Engineer: How does a small protein cover exposed leucines while satisfying the charges and backbone groups around them? That is the problem at this site on a bacterial octanoyltransferase.

The target: MNDRARGAACDHTRSRSGAGRTRSLRSLAQARIDRQLANDLLLLLEHPPVVTLGRNSRAAHLLSPVGLDVFEIERGGDVTFHGPGQLVGYPILDLTGHKPDLHWYLRTLEEALVTALAEIGIPAGRNPPYTGVWTRGGGRKIASIGIHVKQWVTWHGFALNVTTDLAQFERIVPCGIPGVEMTSVQREMGEGRGERDLWNAALTSVIHGFETAFGVEATVHDEVSRGAAASHPGA

The starting 80-residue minibinder: MIRVRVEELSDGRLRATVRDDDEPLYTTLALTAEDIERDRREIEKIAREEEDFNPLDRFIIRRLLLEFDAMIEFLRRRRR

The two are predicted to dock like this:
Amino acid sequence: MNDRARGAACDHTRSRSGAGRTRSLRSLAQARIDRQLANDLLLLLEHPPVVTLGRNSRAAHLLSPVGLDVFEIERGGDVTFHGPGQLVGYPILDLTGHKPDLHWYLRTLEEALVTALAEIGIPAGRNPPYTGVWTRGGGRKIASIGIHVKQWVTWHGFALNVTTDLAQFERIVPCGIPGVEMTSVQREMGEGRGERDLWNAALTSVIHGFETAFGVEATVHDEVSRGAAASHPGA
Amino acid sequence: MIRVRVEELSDGRLRATVRDDDEPLYTTLALTAEDIERDRREIEKIAREEEDFNPLDRFIIRRLLLEFDAMIEFLRRRRR
Repeated sequence: MNDRARGAACDHTRSRSGAGRTRSLRSLAQARIDRQLANDLLLLLEHPPVVTLGRNSRAAHLLSPVGLDVFEIERGGDVTFHGPGQLVGYPILDLTGHKPDLHWYLRTLEEALVTALAEIGIPAGRNPPYTGVWTRGGGRKIASIGIHVKQWVTWHGFALNVTTDLAQFERIVPCGIPGVEMTSVQREMGEGRGERDLWNAALTSVIHGFETAFGVEATVHDEVSRGAAASHPGA
Repeated sequence: MIRVRVEELSDGRLRATVRDDDEPLYTTLALTAEDIERDRREIEKIAREEEDFNPLDRFIIRRLLLEFDAMIEFLRRRRR
């Protein structure tokens, strides 16, 4: 079998890369760039089990891919996993409305997650030179950050392990860091709260952390209480 | 059952939050209310034009459209 046959297999792999997993996000970001979307957005959600390969990924870091969907995407960084129990955030922001500064944006995302984790009782911080959010003084990685920016509009973002099946990270070398220990909100807090309760707590704290870090803290005004009147006629 | 709660921020921005049921939760934060209908139309256009969306892409877009419909309804009720 020659390289042409392997090239056909690569074409199949290329058709799966980025397009199948993040095409909606890229389309939203392009519409923001083109001024067809007026609003900045933050999407918070879960994924089915997938592995993503960022721009700096190495094939050697994908250890046991059988049975996993694998996508190549524009995100900065190396290989990572997404799946049930992981809270994924996709900020689609025009940074010219905030600060057109990539270091500021990355640091602000980290700050939002550190603030969120502190609210639910998990001390966390940065671990230079690595990106993401870490517990135990840098011994464990709880959240991954990988972004893409074009014409100051962002997409991709962050992934916080809440009740994530951490064994799935054994199938990759996460973030290109051999032997990195991944953790989650569930692991750091120990037993005593159900998975749904942990998810709701993490979602709430991440919303608050993001709003605080990006200057939308005004959401605690009394007008927010009247906004709940959307459940009542005549608002 | 999926429900959407809409809140108006003190600066006029909207936040739509998918509410509690047996499904995973997510939320969208929008920065201004005045262009919500335009954005809804653009999101719908993206949904129609991207025939190669996988099921997850379609899920994201459908949930986003649901949230925008709720925000539009909130704004209409507030005006009356």

Analyst: All structures and outcomes here are computed, with nothing measured. Edits always refer to the binder, and the residues they touch belong to the target.

Engineer: Take D22Y+L29E+L56K. Originally, position 22 grazes Arg196, 29 grazes Leu41, Leu42 and nearby acids, and 56 rests on His47. Does predicted binding go down?

Analyst: Yes, predicted binding falls sharply, and no reliable pose emerges. Charge beside those leucines and acids may be costly, though no edit is isolated.

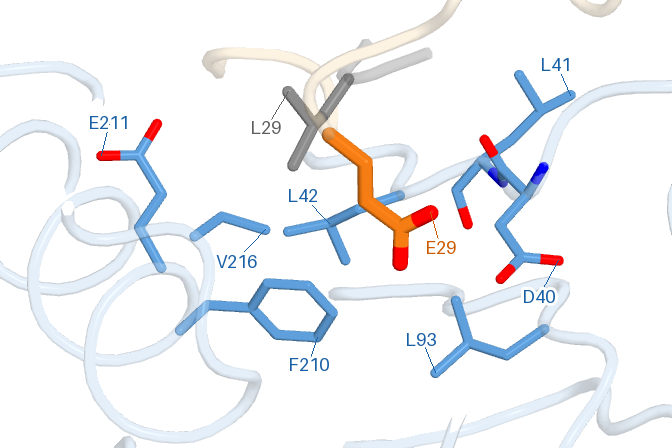
L29E near target Leu41, Leu42 and Glu211, with the old side chain gray, the new orange and target residues blue. In every panel, a dashed line is a polar contact in that particular model; only those that persist from model to model count as bonds in the text.

Engineer: What is the effect of S10K+L29Y+E42A? Besides that grazing leucine, it replaces a serine on His221 and a glutamate against Ala31, Gln36 and Leu37.

Analyst: Neutral, by prediction. Tyrosine settles against Leu41 and Leu42, perhaps offsetting the lost His221 and Ala31 contacts.

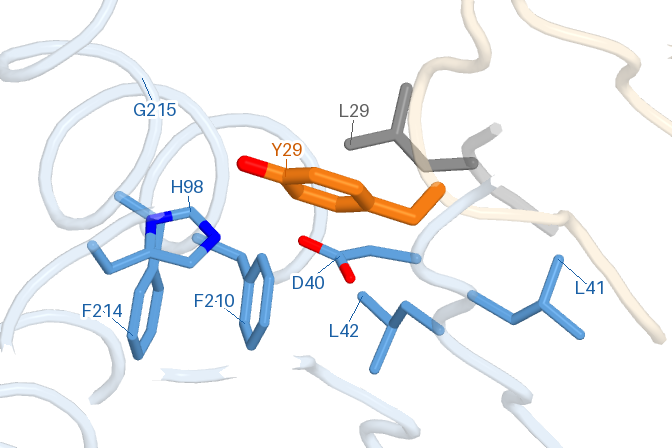
L29Y near target Leu41, Leu42 and Phe210.

Engineer: Determine whether computed binding rises after L9S+D39L+I60T. The aspartate hydrogen-bonds to the Ala38 and Asn39 backbone, while position 9 skims Thr219 and 60 skims Ser24 and Leu43.

Analyst: No, it is predicted to fall steeply, with no dependable pose. Leucine's side chain cannot hydrogen-bond to that loop, a plausible cause.

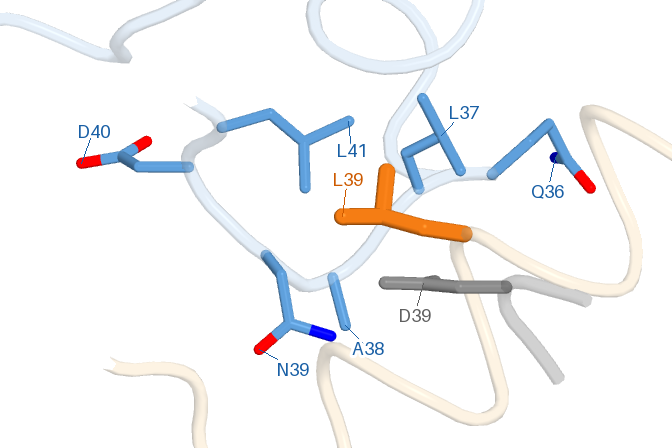
D39L near target Leu37, Ala38 and Asn39.

Engineer: After R13F+T27V+D57Y+R77M, is binding expected to be more or less avid? Position 13 touches Val216, 27 meets Leu44 and Ile207, 57 hydrogen-bonds to Ser24, and 77 has no steady partner.

Analyst: Apparently neither; modelled binding looks unchanged. Valine keeps the backbone bond to Leu44. Tyrosine retains a Ser24 bond and lies against Thr22, Leu25, His47 and Tyr90, which may compensate for losing the carboxylate.

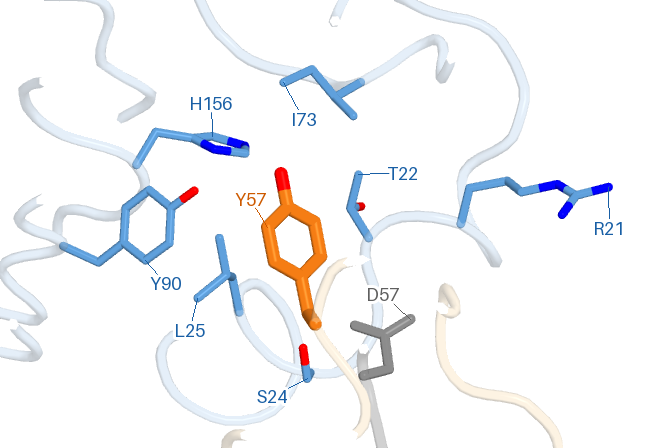
D57Y near target Ser24, Leu25 and Tyr90.

Engineer: R15K+L31A+R78D replaces an arginine touching Ile207 and salt-bridging Glu211, a leucine on Asp40, and a free arginine. Does modelled binding drop?

Analyst: Yes, predicted binding drops. Lysine keeps the bridge but leaves Ile207, and the shifted binder loses its Leu44 backbone bond. Charge alone may not replace arginine's reach.

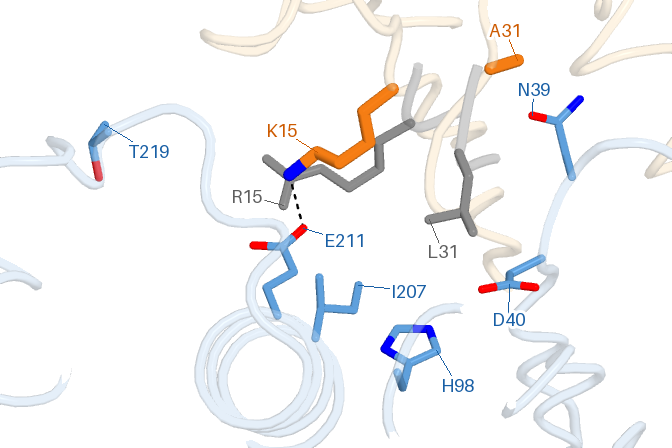
R15K+L31A near target Asp40, Ile207 and Glu211.

Engineer: What is the effect of D22G+E23D+T27I? Both acids brush Arg196, and the threonine contacts Leu44 and Ile207.

Analyst: Neutral, as computed. Binder Asp23 salt-bridges Arg196, and isoleucine keeps the packing while its backbone bond moves to Leu42. Sharing threonine's beta-branched shape probably helps.

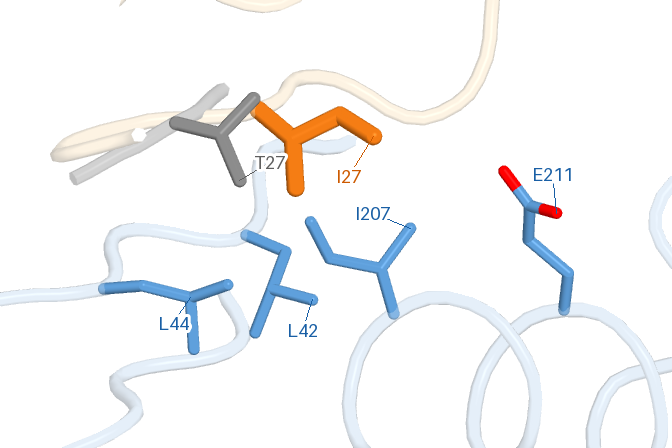
T27I near target Leu42, Leu44 and Ile207.

Engineer: Does computed binding rise after I2V+E7I+N54D? Positions 2 and 7 lack steady contacts, and 54 grazes Gly20, Arg21 and Phe71.

Analyst: Yes, predicted binding rises, making this the best design so far. Binder Ile7 reaches Val220, Asp54 rests against Arg21, and Val2 skims Ala230. Nonpolar contact and complementary charge could both contribute.

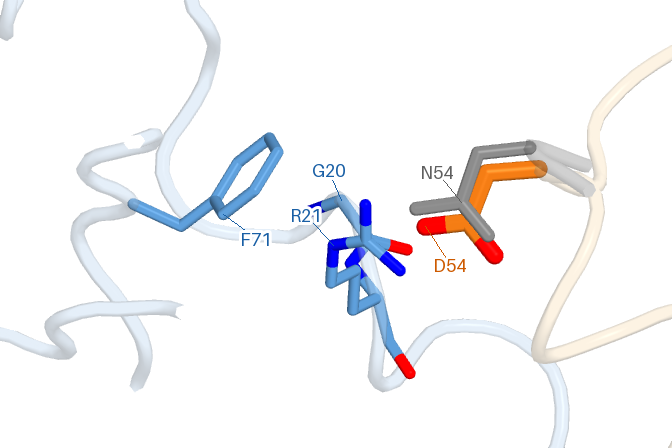
N54D near target Gly20, Arg21 and Phe71.

Engineer: From that design, is T27Y+E42K+L64Y predicted to bind more or less avidly? The threonine meets Leu44 and Ile207, the glutamate Gln36 and Leu37, and the leucine Leu28 and Leu43.

Analyst: Far less avidly, the prediction suggests. Both tyrosines find contacts, but the binder shifts and loses backbone bonds to Asp40, Leu42 and Leu44. The bulky rings may pry the paired strands apart.

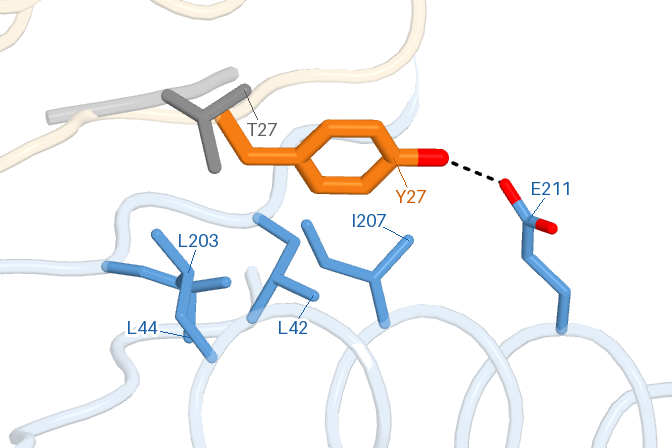
T27Y near target Leu42, Leu44 and Glu211.

Engineer: T32H+D57N+L64Y changes that same leucine, a threonine hydrogen-bonded to Asn39, and an aspartate bonded to the Arg23 and Ser24 backbone. Is binding expected to go down?

Analyst: Yes, computed binding drops greatly, leaving no trustworthy pose. Asparagine may hold backbone amides less well than aspartate, but L64Y is also suspect.

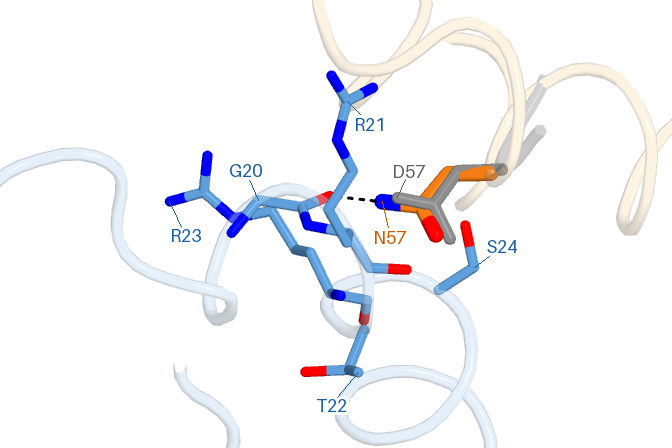
D57N near target Arg23 and Ser24.

Engineer: What is the effect of R15M+L25V+D57T? The arginine bridges to Glu211, the leucine has no steady partner, and the aspartate holds Arg23 and Ser24.

Analyst: Strongly negative, by prediction. The bridge and the aspartate's hydrogen bonds vanish, and the pose shifts out of its pairing with Asp40 and Leu42. Threonine probably lacks the compensating surface that tyrosine offers at 57.

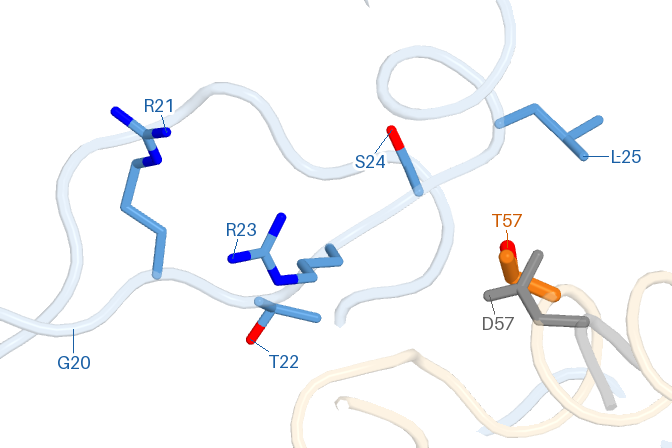
D57T near target Thr22, Arg23 and Ser24.

Engineer: Determine whether modelled binding rises after S10R+Y26F+L31V. The serine hydrogen-bonds to Glu217 and Thr219, the tyrosine touches Leu45, and the leucine pairs with the Asp40 backbone.

Analyst: No, predicted binding stays flat. Arginine salt-bridges Glu217, phenylalanine covers Leu44 and Leu45, and valine moves to Asn39. These gains may balance the lost hydrogen bonds.

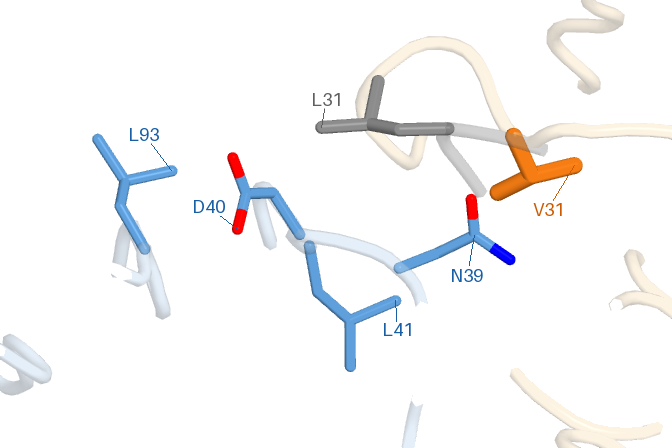
L31V near target Asn39 and Asp40.

Engineer: In D11Y+R13K+T32I, the first two positions start against Val216 and the third hydrogen-bonds to Asn39. Is this mutant expected to be more or less avid?

Analyst: Much less avid in the prediction, with no credible pose. Losing threonine's hydroxyl might matter, but the contacts cannot settle the cause.

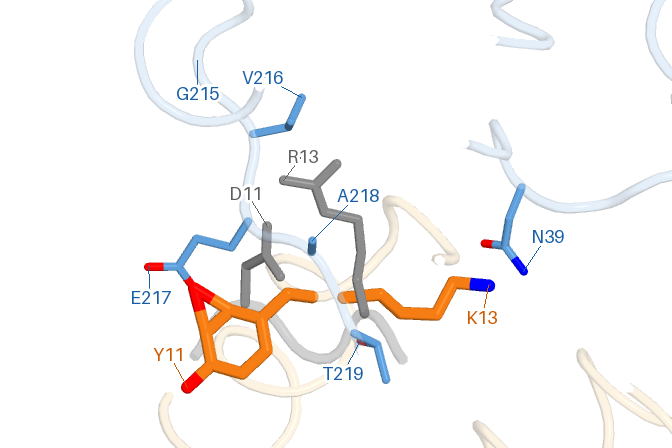
D11Y+R13K near target Val216 and Glu217.

Engineer: Does computed binding fall with T27S+A30M+I60K? The threonine lies against Leu44 and Ile207, the alanine skims Asn39 through Leu41, and the isoleucine touches Leu45.

Analyst: Yes, it is predicted to fall a long way. Serine keeps the backbone bond but loses the packing, methionine only grazes, and lysine brings charge to Leu45. Poorer coverage of nonpolar surface is a likely reason.

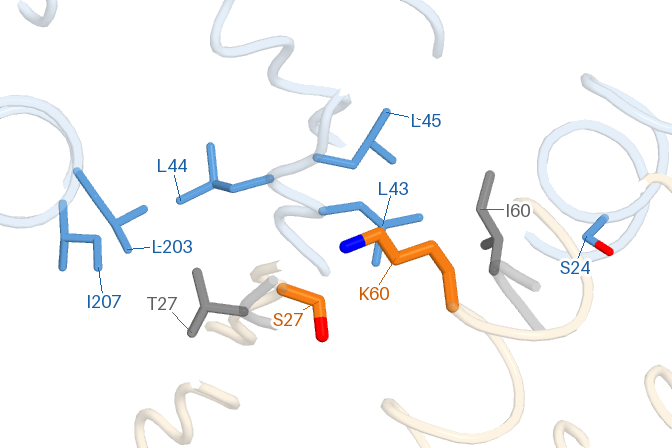
T27S+I60K near target Leu44, Leu45 and Ile207.

Engineer: And V2I+I36L+F59E? Position 2 brushes Ala230, 36 brushes Asn39, and 59 has no stable contact.

Analyst: Negative, as modelled. The pose shifts, gaining Pro48 contact and an Arg23 salt bridge while losing packing at Val220 and Asn39. These exchanges offer no clear explanation.

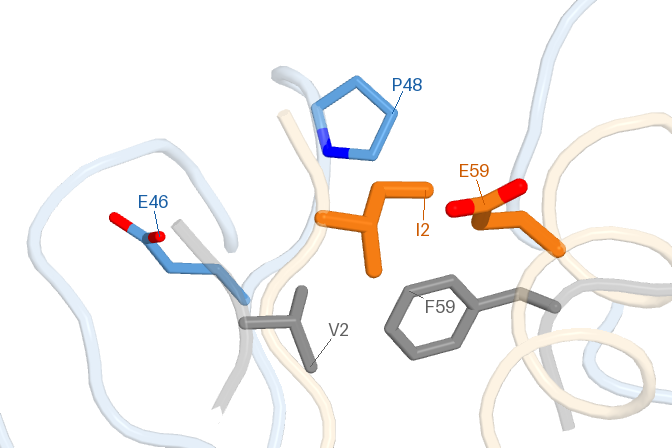
V2I+F59E near target Glu46 and Pro48.

Engineer: Does modelled binding rise after S10K+T32K+L56F? The serine bonds to Glu217 and Thr219, the threonine bonds to Asn39, and the leucine touches His47.

Analyst: Yes, predicted binding rises, and this becomes the best design so far. Phenylalanine spans Leu45, His47 and Pro48, while binder Lys10 touches Thr219 and Lys32 holds Asn39. The ring's broader coverage may help outweigh lost backbone bonds to Asp40, Leu42 and Leu44, though credit cannot be divided.

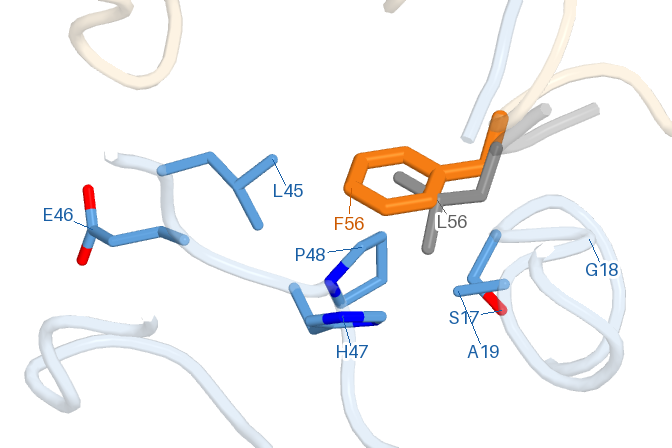
L56F near target Leu45, His47 and Pro48.

Engineer: Building on that, is V2I+R5E+R19Y+F59A predicted to bind more or less avidly? Position 2 pairs with the Ala228 backbone, 5 salt-bridges Glu223, 19 sits near the like-charged Arg196, and 59 is free.

Analyst: More avidly, by prediction, so it is now the best design so far. The pose shifts, binder Glu5 bridges to Arg226, and the first strand pairs with Gly227, Ala229 and His232. Positions 19 and 59 make no steady contact. Both the new pairing and relief of repulsion may help.

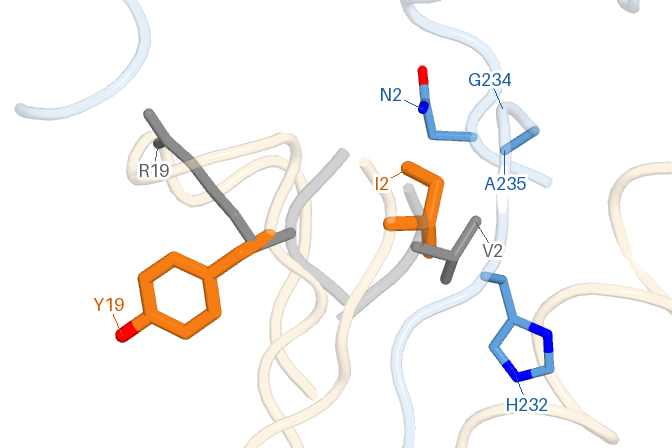
V2I+R19Y near target Asn2 and His232.

Engineer: I7E+D39F+D57N+A59K replaces an isoleucine on Glu223 and Arg226, the aspartates bonded to Asn39 and Ser24, and a free alanine. Does predicted binding go down?

Analyst: Yes, computed binding falls sharply, without a reliable pose. Removing both carboxylates that grip the target backbone is a plausible cause.

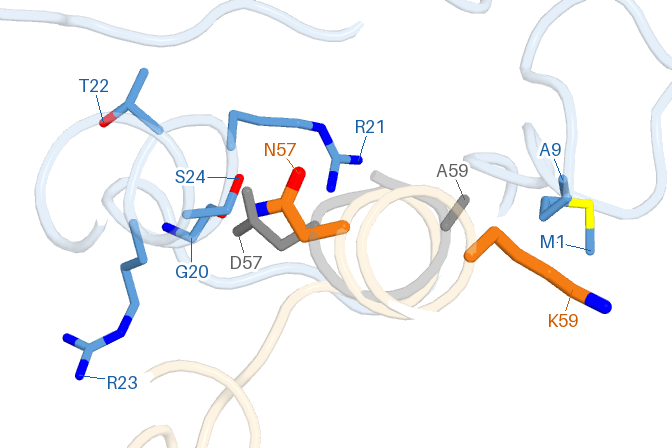
D57N+A59K near target Arg23 and Ser24.

Engineer: Which design is best overall?

Analyst: The one carrying R5E+E7I+S10K+R19Y+T32K+N54D+L56F+F59A, with position 2 back to isoleucine. It is predicted to bind far better than the start, with a confidently modelled interface.

Its sequence: MIRVEVIELKDGRLRATVYDDDEPLYTTLALKAEDIERDRREIEKIAREEEDFDPFDRAIIRRLLLEFDAMIEFLRRRRR

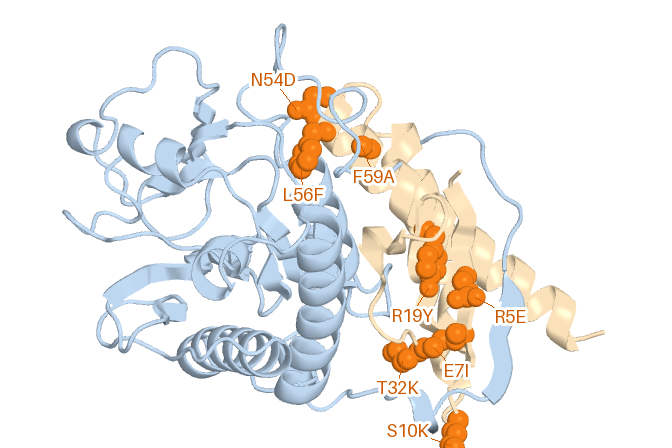
The final complex, with the target pale blue, the binder pale orange and side chains that differ from the start as orange spheres.

Engineer: What does this target want from a binder?

Analyst: The predictions favor polar anchors around a nonpolar center, although grouped edits make each assignment an inference. Binder Asp39 holds the backbone of target Ala38 and Asn39, binder Asp57 holds target Ser24, and binder Arg15 bridges to target Glu211. Tyrosine appears tolerable at 57, and threonine or lysine suits 32.

In the center, they favor a beta-branched residue at 27 against target Ile207, leucine or tyrosine at 29, phenylalanine at 56, and aliphatic side chains at 60 and 64 against the target's leucines. The binder's first strand pairs with the target's tail, placing binder Glu5 and Ile7 against target Arg226.

They disfavor mutants with nonpolar residues at 39, asparagine or threonine at 57, charge at 29, 56 or 60, serine at 27, or tyrosine at 27 or 64.